Engineer: The target is a ubiquitin-like protein, possibly just one domain of it: MITAKTSSGFEIELDENIFRKDTELTEAMVFLDTDASGKCLFTAINHLLGPEGKKRLYEHLRTPEGTVALDDLAKAFGELVSCIKDGKNSASSPT

The starting antibody Fv, numbered sequentially along each chain, is: VH: QVQLVQSGAEVQKPGASVKVSCKASGYTFGFYSMNWVRQATGQGLEWMGWMLHQIDLEGYAQKFQGRVTLTRNTSISTAYMELTSLRSEDTAVYYCATYFRKNFGRFNLKAYWGQGTLVTVSS VL: DIQLTQSPSSLSASVGDSVTITCRASQGDSDFFAWYQQRPGKVPEVLIYAISTLASGVPSRFSGSGSGTDFTLTISSLQPEDVATYYCQKYDYYSRTFGQGTRLEIK

A model of the two together, with the target as the first chain:
Amino acid sequence: MITAKTSSGFEIELDENIFRKDTELTEAMVFLDTDASGKCLFTAINHLLGPEGKKRLYEHLRTPEGTVALDDLAKAFGELVSCIKDGKNSASSPT
Amino acid sequence: QVQLVQSGAEVQKPGASVKVSCKASGYTFGFYSMNWVRQATGQGLEWMGWMLHQIDLEGYAQKFQGRVTLTRNTSISTAYMELTSLRSEDTAVYYCATYFRKNFGRFNLKAYWGQGTLVTVSS
Amino acid sequence: DIQLTQSPSSLSASVGDSVTITCRASQGDSDFFAWYQQRPGKVPEVLIYAISTLASGVPSRFSGSGSGTDFTLTISSLQPEDVATYYCQKYDYYSRTFGQGTRLEIK
């Protein structure tokens, strides 16, 4: 577990090995850049944070009007993912 | 603002290897997949492989099975493609390419390509 | 690996024409399908992704459609700057296959 922090002040404990444990998260990550629907982002958030973590993030980002802005959510997700550094941060060979 | 800068042209003999670098700037390096694509003179685009650096996941085209290796150095935001057992038909321009979307916004997608690296394989 | 076959391999048309390029995949529907434009001497640029979504800055005269194994790129009101080679691309989890290309010329 590692402590991940966003620029907006959100803090959560994350499993630094999650990308090797959760195939649905990994699949969502593979298609994040090209998915026009936006579904991959929400799938990745659900799997990275779980139901309680997602609830905490949404409440942290919620505006006084009761909404969560997509831009704020996407930024926070990107920052949280960037806190997880793979232990193979050196060059790796495919097998 | 997103920029991919590749290493310079290479001349190699058959049987040798080549390693092309691609330095990225202007976005979060490990977050977007990096693709490697080649194009021989007067020919079409040929996808070689991709790597999603954040999760150390890669895929290779069947044609390049066993000859291509993708790696990275995250401390200098640089991706590498190594092609071994070079043949004359490997003479091509080699590109790194990525997609970028600010905050995953619909309609914001743009592809960014390196300037290309000419690899010439001749005896 | 998925094979993509484009038709036609080349075409010549006049300014103002409407042209259609087709791409057939060897395997069924996928998570992603894109069209690229490569102008002479330039790097490729994405035109369309997710079958029909225009990429940043692409004119509305470009449109994409399709499903299953059959996809189309349509250029309405052809302009002189549309001289290029056009490629389809299909993504899946493991691969990012390109079609062989369609060369477009203005007569």
């Amino acid at each position: 577990m590692i402590t991940a922090k966003t620029s907006s002040g959100f803090e959560i404990e994350l499993d630094e090995n999650i990308f090797r444990k959760d195939t649905e998260l990994t699949e969502a990550m593979v298609f994040l850049d090209t998915d026009a629907s936006g579904k991959c982002l929400f799938t990745a958030i659900n799997h990275l944070l779980g139901p309680e973590g997602k609830k905490r993030l949404y409440e942290h980002l919620r505006t006084p009007e009761g909404t969560v802005a997509l831009d704020d959510l996407a930024k926070a997700f990107g920052e949280l993912v960037s806190c997880i550094k793979d232990g193979k941060n050196s060059a790796s060979s495919p097998t | 603002q997103v920029q991919l800068v590749q290493s310079g042209a290479e001349v190699q003999k058959p049987g040798a290897s080549v390693k092309v670098s691609c330095k990225a700037s202007g976005y979060t390096f490990g977050f977007y997949s990096m693709n490697w694509v080649r194009q021989a003179t007067g020919q079409g685009l040929e996808w070689m492989g991709w790597m999603l650096h954040q999760i150390d996941l890669e895929g290779y085209a069947q044609k390049f099975q066993g000859r291509v290796t993708l790696t990275r150095n995250t401390s200098i935001s640089t991706a590498y493609m190594e092609l071994t057992s070079l043949r004359s038909e490997d003479t091509a321009v080699y590109y790194c390419a990525t997609y970028f979307r600010k905050n995953f916004g619909r309609f914001n997608l743009k592809a960014y390509w390196g300037q290309g690296t000419l690899v010439t394989v001749s005896s | 690996d998925i094979q993509l076959t484009q038709s036609p391999s080349s075409l010549s048309a006049s300014v103002g024409d409407s042209v259609t390029i087709t791409c057939r995949a060897s395997q069924g529907d996928s998570d992603f399908f894109a069209w690229y434009q490569q102008r002479p001497g330039k790097v490729p640029e994405v035109l369309i992704y997710a079958i029909s979504t225009l990429a940043s800055g692409v004119p509305s005269r470009f449109s994409g459609s399709g499903s299953g194994t059959d996809f189309t790129l349509t250029i309405s009101s052809l302009q002189p700057e549309d001289v290029a080679t056009y490629y389809c691309q299909k993504y899946d989890y493991y691969s990012r296959t390109f079609g062989q290309g369609t060369r477009l010329e203005i007569k």

Analyst: All structures and binding changes here are a model's predictions, not observations.

Engineer: The first candidate changes VH tyrosine 32 to histidine in CDR-H1, plus asparagine 103 to serine and leucine 109 to threonine in CDR-H3. The old residues respectively touch target Asp33, touch Asp71 and graze Asp33. Would this strengthen the grip?

Analyst: Yes, predicted binding strengthens, making this the incumbent. VH His32 hydrogen-bonds to target Asp33, VH Thr109 to its backbone, and VH Ser103 to target Asp71. These donors probably suit the acidic surface.

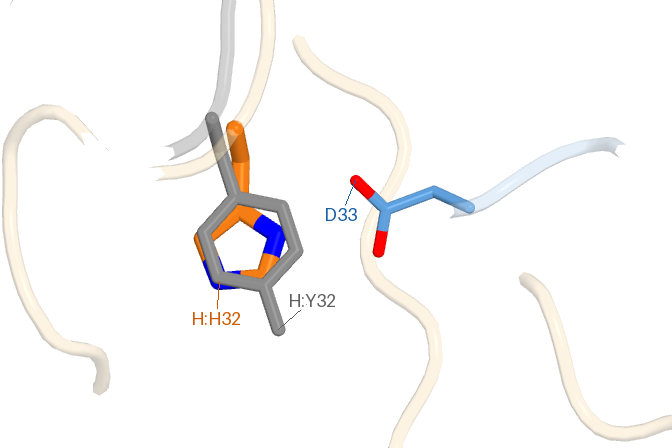
VH tyrosine 32 to histidine beside target Asp33, with the old side chain gray, the new orange and target residues blue. Throughout, dashed lines are the polar contacts of just the one model drawn; the text follows the consensus of the predictions, so the two can differ.

Engineer: Characterise VH tyrosine 99 to tryptophan and arginine 101 to glutamate, with VL tyrosine 93 to arginine in CDR-L3. VH Tyr99 touches target Thr34, VH Arg101 bonds to the target's Leu32–Asp35 loop, and VL Tyr93 lies along its Thr23–Val30 helix.

Analyst: Very unfavourable: predicted binding suffers badly, and no reliable complex emerges. Glutamate may be repelled by that acidic loop, though any of the edits could contribute.

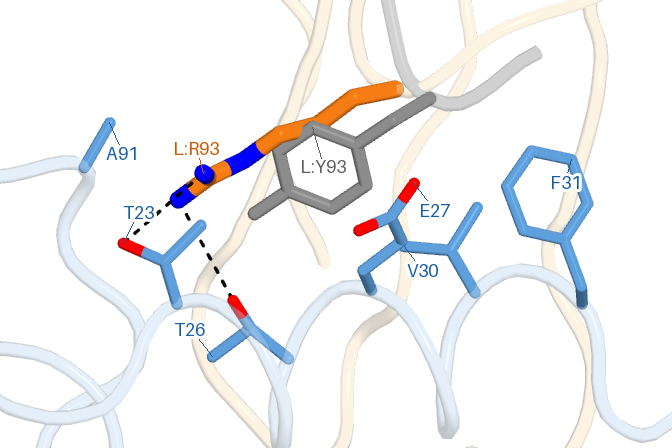
VL tyrosine 93 to arginine near target Thr23, Thr26, Glu27 and Val30.

Engineer: Do VH aspartate 56 to serine and leucine 57 to tyrosine in CDR-H2, with phenylalanine 104 to tryptophan, damage the interface? VH Asp56 brushes target Lys88, VH Leu57 touches Thr26, and VH Phe104 nestles among Leu32, Leu41, Leu70 and Ala74.

Analyst: Yes, modelled binding suffers. VH Trp104 keeps those neighbours and VH Tyr57 adds target Val30, but VH Ile55 loses target Met29 and VL Tyr93 loses Thr26. The added bulk may displace them.

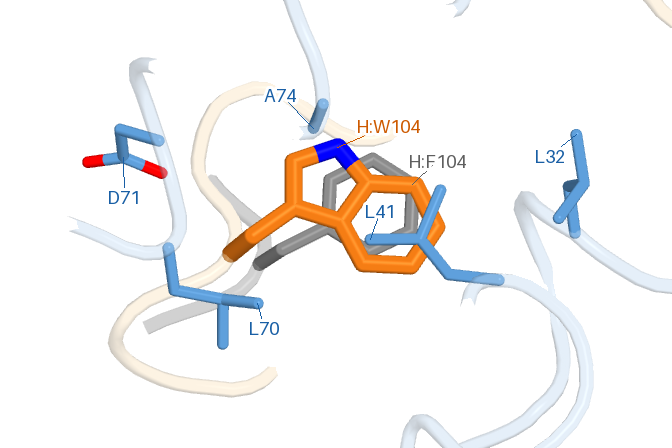
VH phenylalanine 104 to tryptophan among target Leu32, Leu41, Leu70 and Ala74.

Engineer: Would VH aspartate 56 to phenylalanine, with VL phenylalanine 32 to valine in CDR-L1 and tyrosine 91 to arginine, tighten binding? Both VL rings touch target Phe31, and VL Tyr91 also meets Thr34.

Analyst: No, the predicted grip weakens. VH Phe56 reaches target Lys85, and VL Val32 adds Thr34. VL Arg91 forms a salt bridge with target Asp33 while VH His32 loses that residue, perhaps a poor exchange.

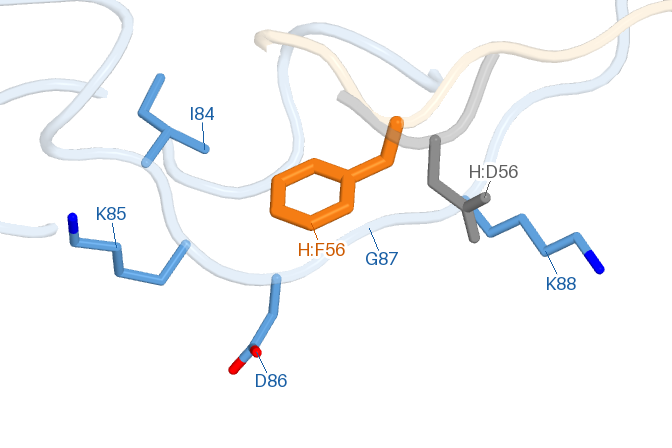
VH aspartate 56 to phenylalanine beside target Ile84 through Lys88.

Engineer: Characterise VH phenylalanine 31 to histidine and phenylalanine 104 to tyrosine, with VL phenylalanine 32 to glutamine. VH Phe31 rests against target Gly78, Val81 and Ser82; the others occupy the leucine patch and meet Phe31, respectively.

Analyst: Favourable: computed binding improves, and this becomes the incumbent. VH His31 hydrogen-bonds to target Ser82 and VL Gln32 to target Thr34, while VH Tyr104 keeps most of the patch. Those new bonds plausibly help.

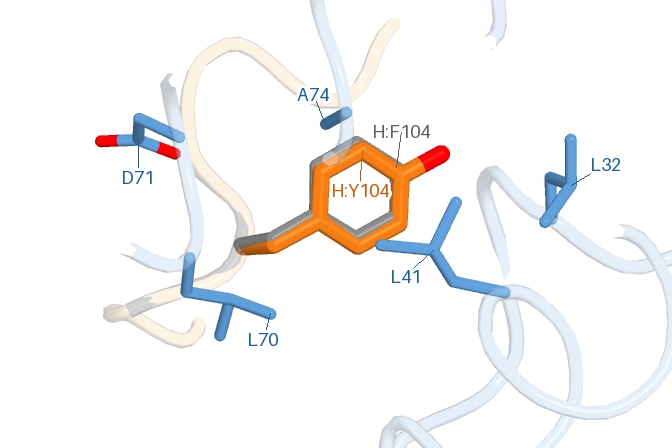
VH phenylalanine 104 to tyrosine among target Leu41, Leu70, Asp71 and Ala74.

Engineer: Is the interface harmed by VH serine 33 to aspartate, serine 103 to asparagine and tyrosine 104 to glutamine? They currently skim target Val30, bond to Asp71 and cover the leucine patch, respectively.

Analyst: Yes, severely: the model finds no dependable binding arrangement. Glutamine probably covers leucines poorly, and the new aspartate may repel target Asp33.

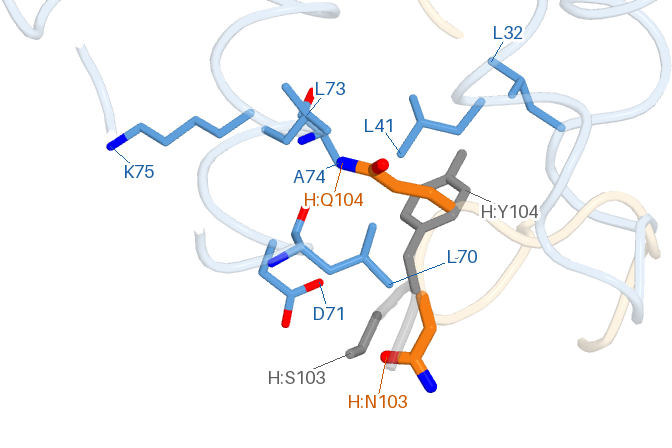
VH tyrosine 104 to glutamine and serine 103 to asparagine, overlaid on the earlier pose near target Leu41, Leu70 and Asp71.

Engineer: Would VH threonine 28 to leucine and arginine 101 to tyrosine, with VL tyrosine 93 to asparagine, strengthen binding? VH Thr28 grazes target Ser82; the others hold the acidic loop and the helix around Thr26.

Analyst: No, predicted binding is far weaker, with no trustworthy placement. Giving up the arginine's backbone bonds and the tyrosine's broad face together may be too costly.

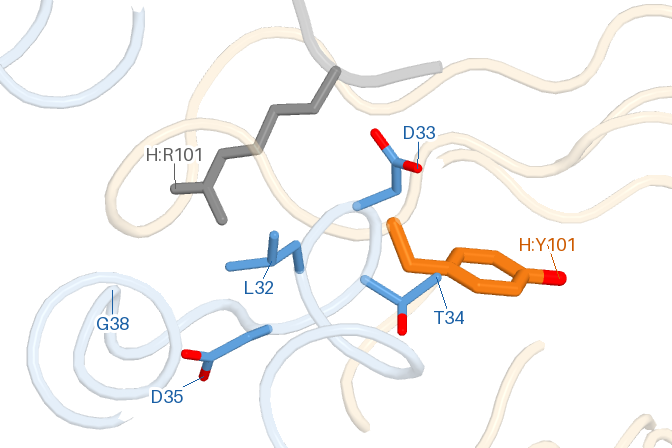
VH arginine 101 to tyrosine, overlaid on the earlier pose near target Leu32 through Asp35.

Engineer: Characterise VH arginine 101 to glutamine and serine 103 to valine, with VL aspartate 92 to tyrosine. The VH pair bond to the target's acidic loop and Asp71; VL Asp92 skims target Val30 and Phe31.

Analyst: Strongly unfavourable in the prediction, which settles on no clear complex. Glutamine lacks arginine's charge and reach, and valine lacks serine's hydroxyl, so both acidic sites may lose partners.

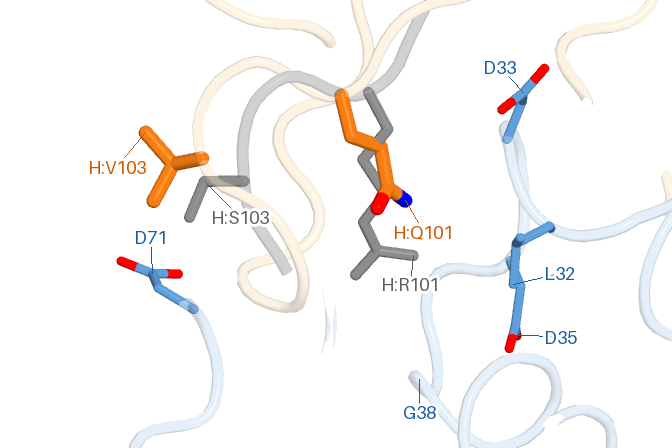
VH arginine 101 to glutamine and serine 103 to valine near target Asp33, Asp35 and Asp71.

Engineer: Do VH glutamate 58 to aspartate and phenylalanine 100 to tryptophan, with VL tyrosine 91 to isoleucine, hurt? VH Glu58 pairs with target Lys88, VH Phe100 grazes Asp33, and VL Tyr91 touches Phe31 and Thr34.

Analyst: Yes, binding is expected to suffer. The binder shifts, and although VL Ile91 keeps its neighbours, neither new VH residue holds a lasting contact. Aspartate may be too short for the salt bridge.

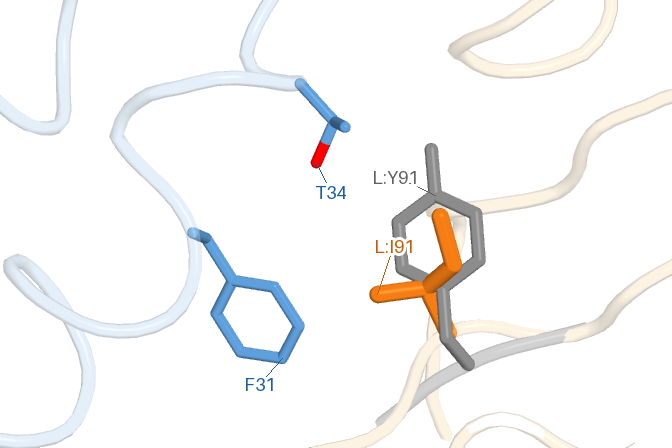
VL tyrosine 91 to isoleucine beside target Phe31 and Thr34.

Engineer: Would VL alanine 50 to arginine in CDR-L2 and tyrosine 93 to glutamine improve the grip? VL Ala50 brushes target Thr34 and Ala36; VL Tyr93 bonds to Thr26 and covers Glu27 and Val30.

Analyst: No, the modelled grip weakens greatly, leaving the placement uncertain. The helix may need that ring, or arginine may crowd the loop.

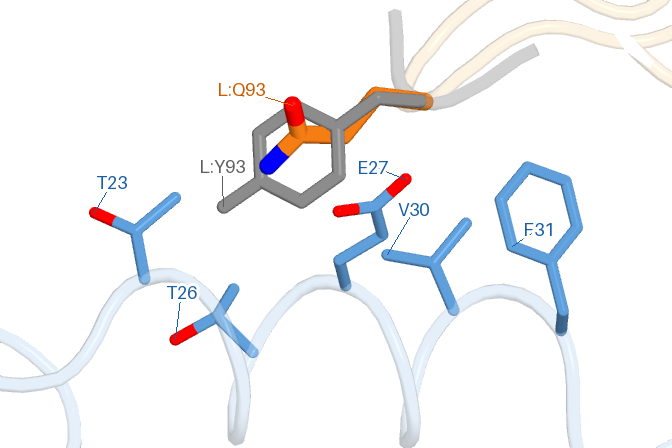
VL tyrosine 93 to glutamine near target Thr26, Glu27 and Val30.

Engineer: Characterise VH serine 33 to valine and tyrosine 99 to tryptophan. The serine just reaches target Val30, and the tyrosine touches Thr34.

Analyst: Favourable: predicted binding improves, giving a new incumbent. VH Val33 sits against target Val30, plausibly a better hydrophobic match, and VH Trp99 keeps Thr34. The tryptophan alone therefore seems unlikely to explain its earlier candidate's loss.

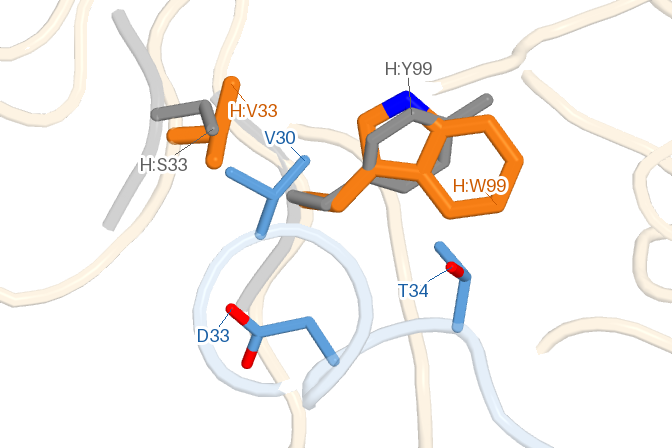
VH tyrosine 99 to tryptophan and serine 33 to valine near target Val30, Asp33 and Thr34.

Engineer: Do VH arginine 101 to tyrosine and serine 103 to arginine damage the interface? The arginine still grips the target's acidic loop, while the serine now only grazes Asp71.

Analyst: Yes, computed binding suffers greatly. VH Tyr101 meets target Asp33 and Thr34 but drops the bonds to Leu32 and Asp35, and VH Arg103 finds no stable partner. Relocating the charge apparently cannot replace those bonds.

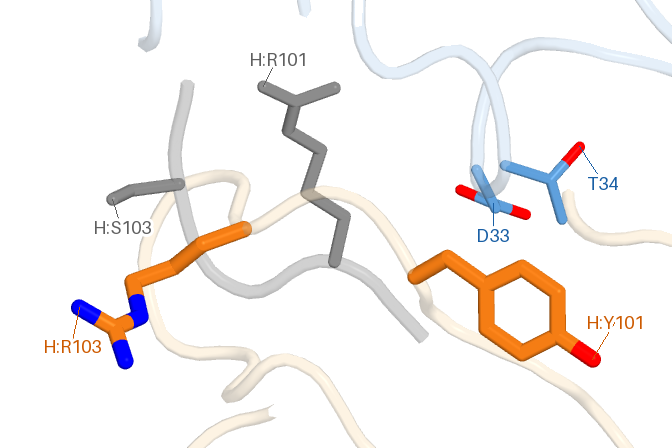
VH arginine 101 to tyrosine and serine 103 to arginine near target Asp33 and Thr34, with the old binder overlaid on the new pose.

Engineer: Would VH leucine 52 to glutamate and tyrosine 104 to leucine, with VL alanine 50 to isoleucine, strengthen binding? They respectively touch target Met29, cover the leucine patch and skim Thr34 and Ala36.

Analyst: No, predicted binding falls sharply, without a credible complex. Charge probably suits the methionine poorly, and leucine may underfill the patch.

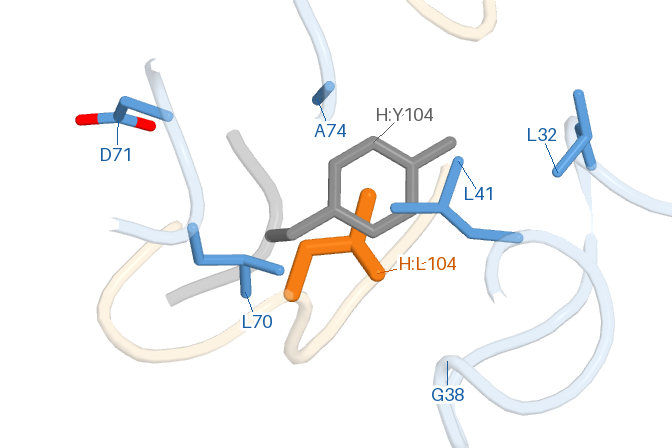
VH tyrosine 104 to leucine among target Leu41, Leu70 and Ala74.

Engineer: Characterise VH threonine 28 to aspartate with VL glutamine 32 to arginine. The threonine has no lasting contact now; the glutamine touches target Phe31.

Analyst: Favourable: modelled binding improves, and this takes over as incumbent. VH Asp28 stays clear, VL Arg32 keeps target Phe31, and VL Tyr93 gains it. Arginine may favour that aromatic ring, but the contacts don't clearly explain the gain.

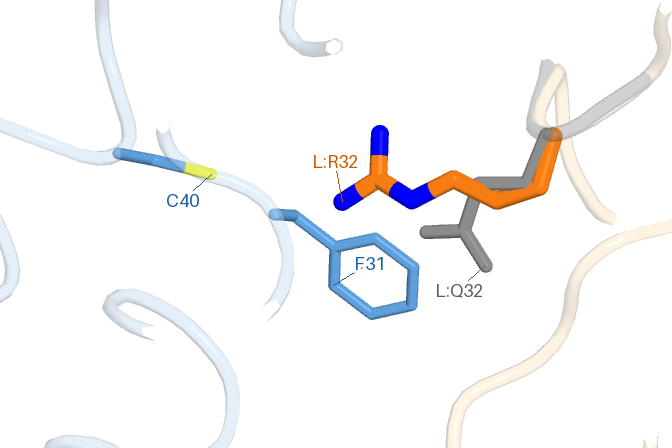
VL glutamine 32 to arginine near target Phe31 and Cys40.

Engineer: Do VH histidine 32 to asparagine and leucine 57 to phenylalanine harm the interface? The histidine bonds to and leans against target Asp33; the leucine touches Thr26.

Analyst: Yes, predicted binding suffers badly. VH Asn32 keeps the bond, but it and VH Thr109 no longer press against target Asp33. VH Phe57 adds target Phe19. These modest changes hardly explain so large a loss.

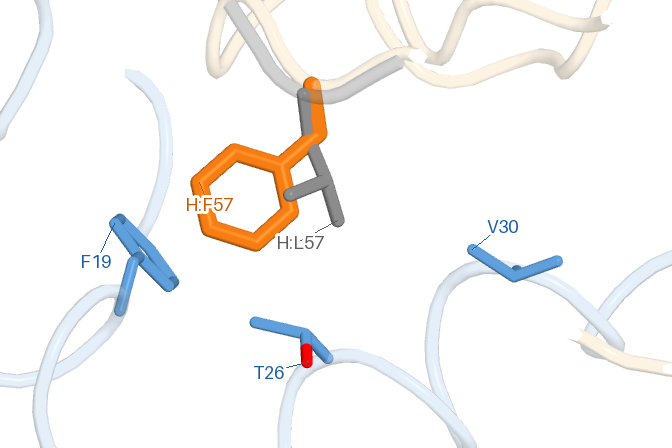
VH leucine 57 to phenylalanine near target Phe19, Thr26 and Val30.

Engineer: Which design comes out best?

Analyst: The incumbent that introduces VH Asp28 and VL Arg32, predicted to bind far better than the start: VH: QVQLVQSGAEVQKPGASVKVSCKASGYDFGHHVMNWVRQATGQGLEWMGWMLHQIDLEGYAQKFQGRVTLTRNTSISTAYMELTSLRSEDTAVYYCATWFRKSYGRFNTKAYWGQGTLVTVSS VL: DIQLTQSPSSLSASVGDSVTITCRASQGDSDRFAWYQQRPGKVPEVLIYAISTLASGVPSRFSGSGSGTDFTLTISSLQPEDVATYYCQKYDYYSRTFGQGTRLEIK

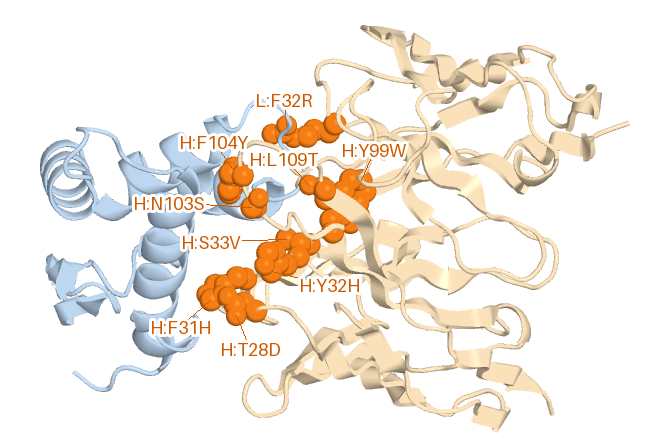
The final complex, with the target pale blue, the binder pale orange and changed side chains as orange spheres.

Engineer: What does this target want from a binder?

Analyst: The predictions favour hydrogen-bond donors around its acidic loop, from VH Arg101, His32 and Thr109, and VH His31 against target Ser82. They favour phenylalanine or tyrosine at VH 104 on target Leu41, Leu70 and Ala74. Target Met29 and Val30 suit hydrophobic partners such as VH Val33, Leu52 and Ile55, while the surface from Thr26 to Thr34 takes VL Tyr93, Tyr91 and Arg32 and VH Trp99.

They argue against replacing VH Arg101 or VL Tyr93, losing the ring at VH 104, putting a ring at VH 57, or adding acids near target Asp33 and Met29. Edits always come in groups here, so each single-position preference remains an inference.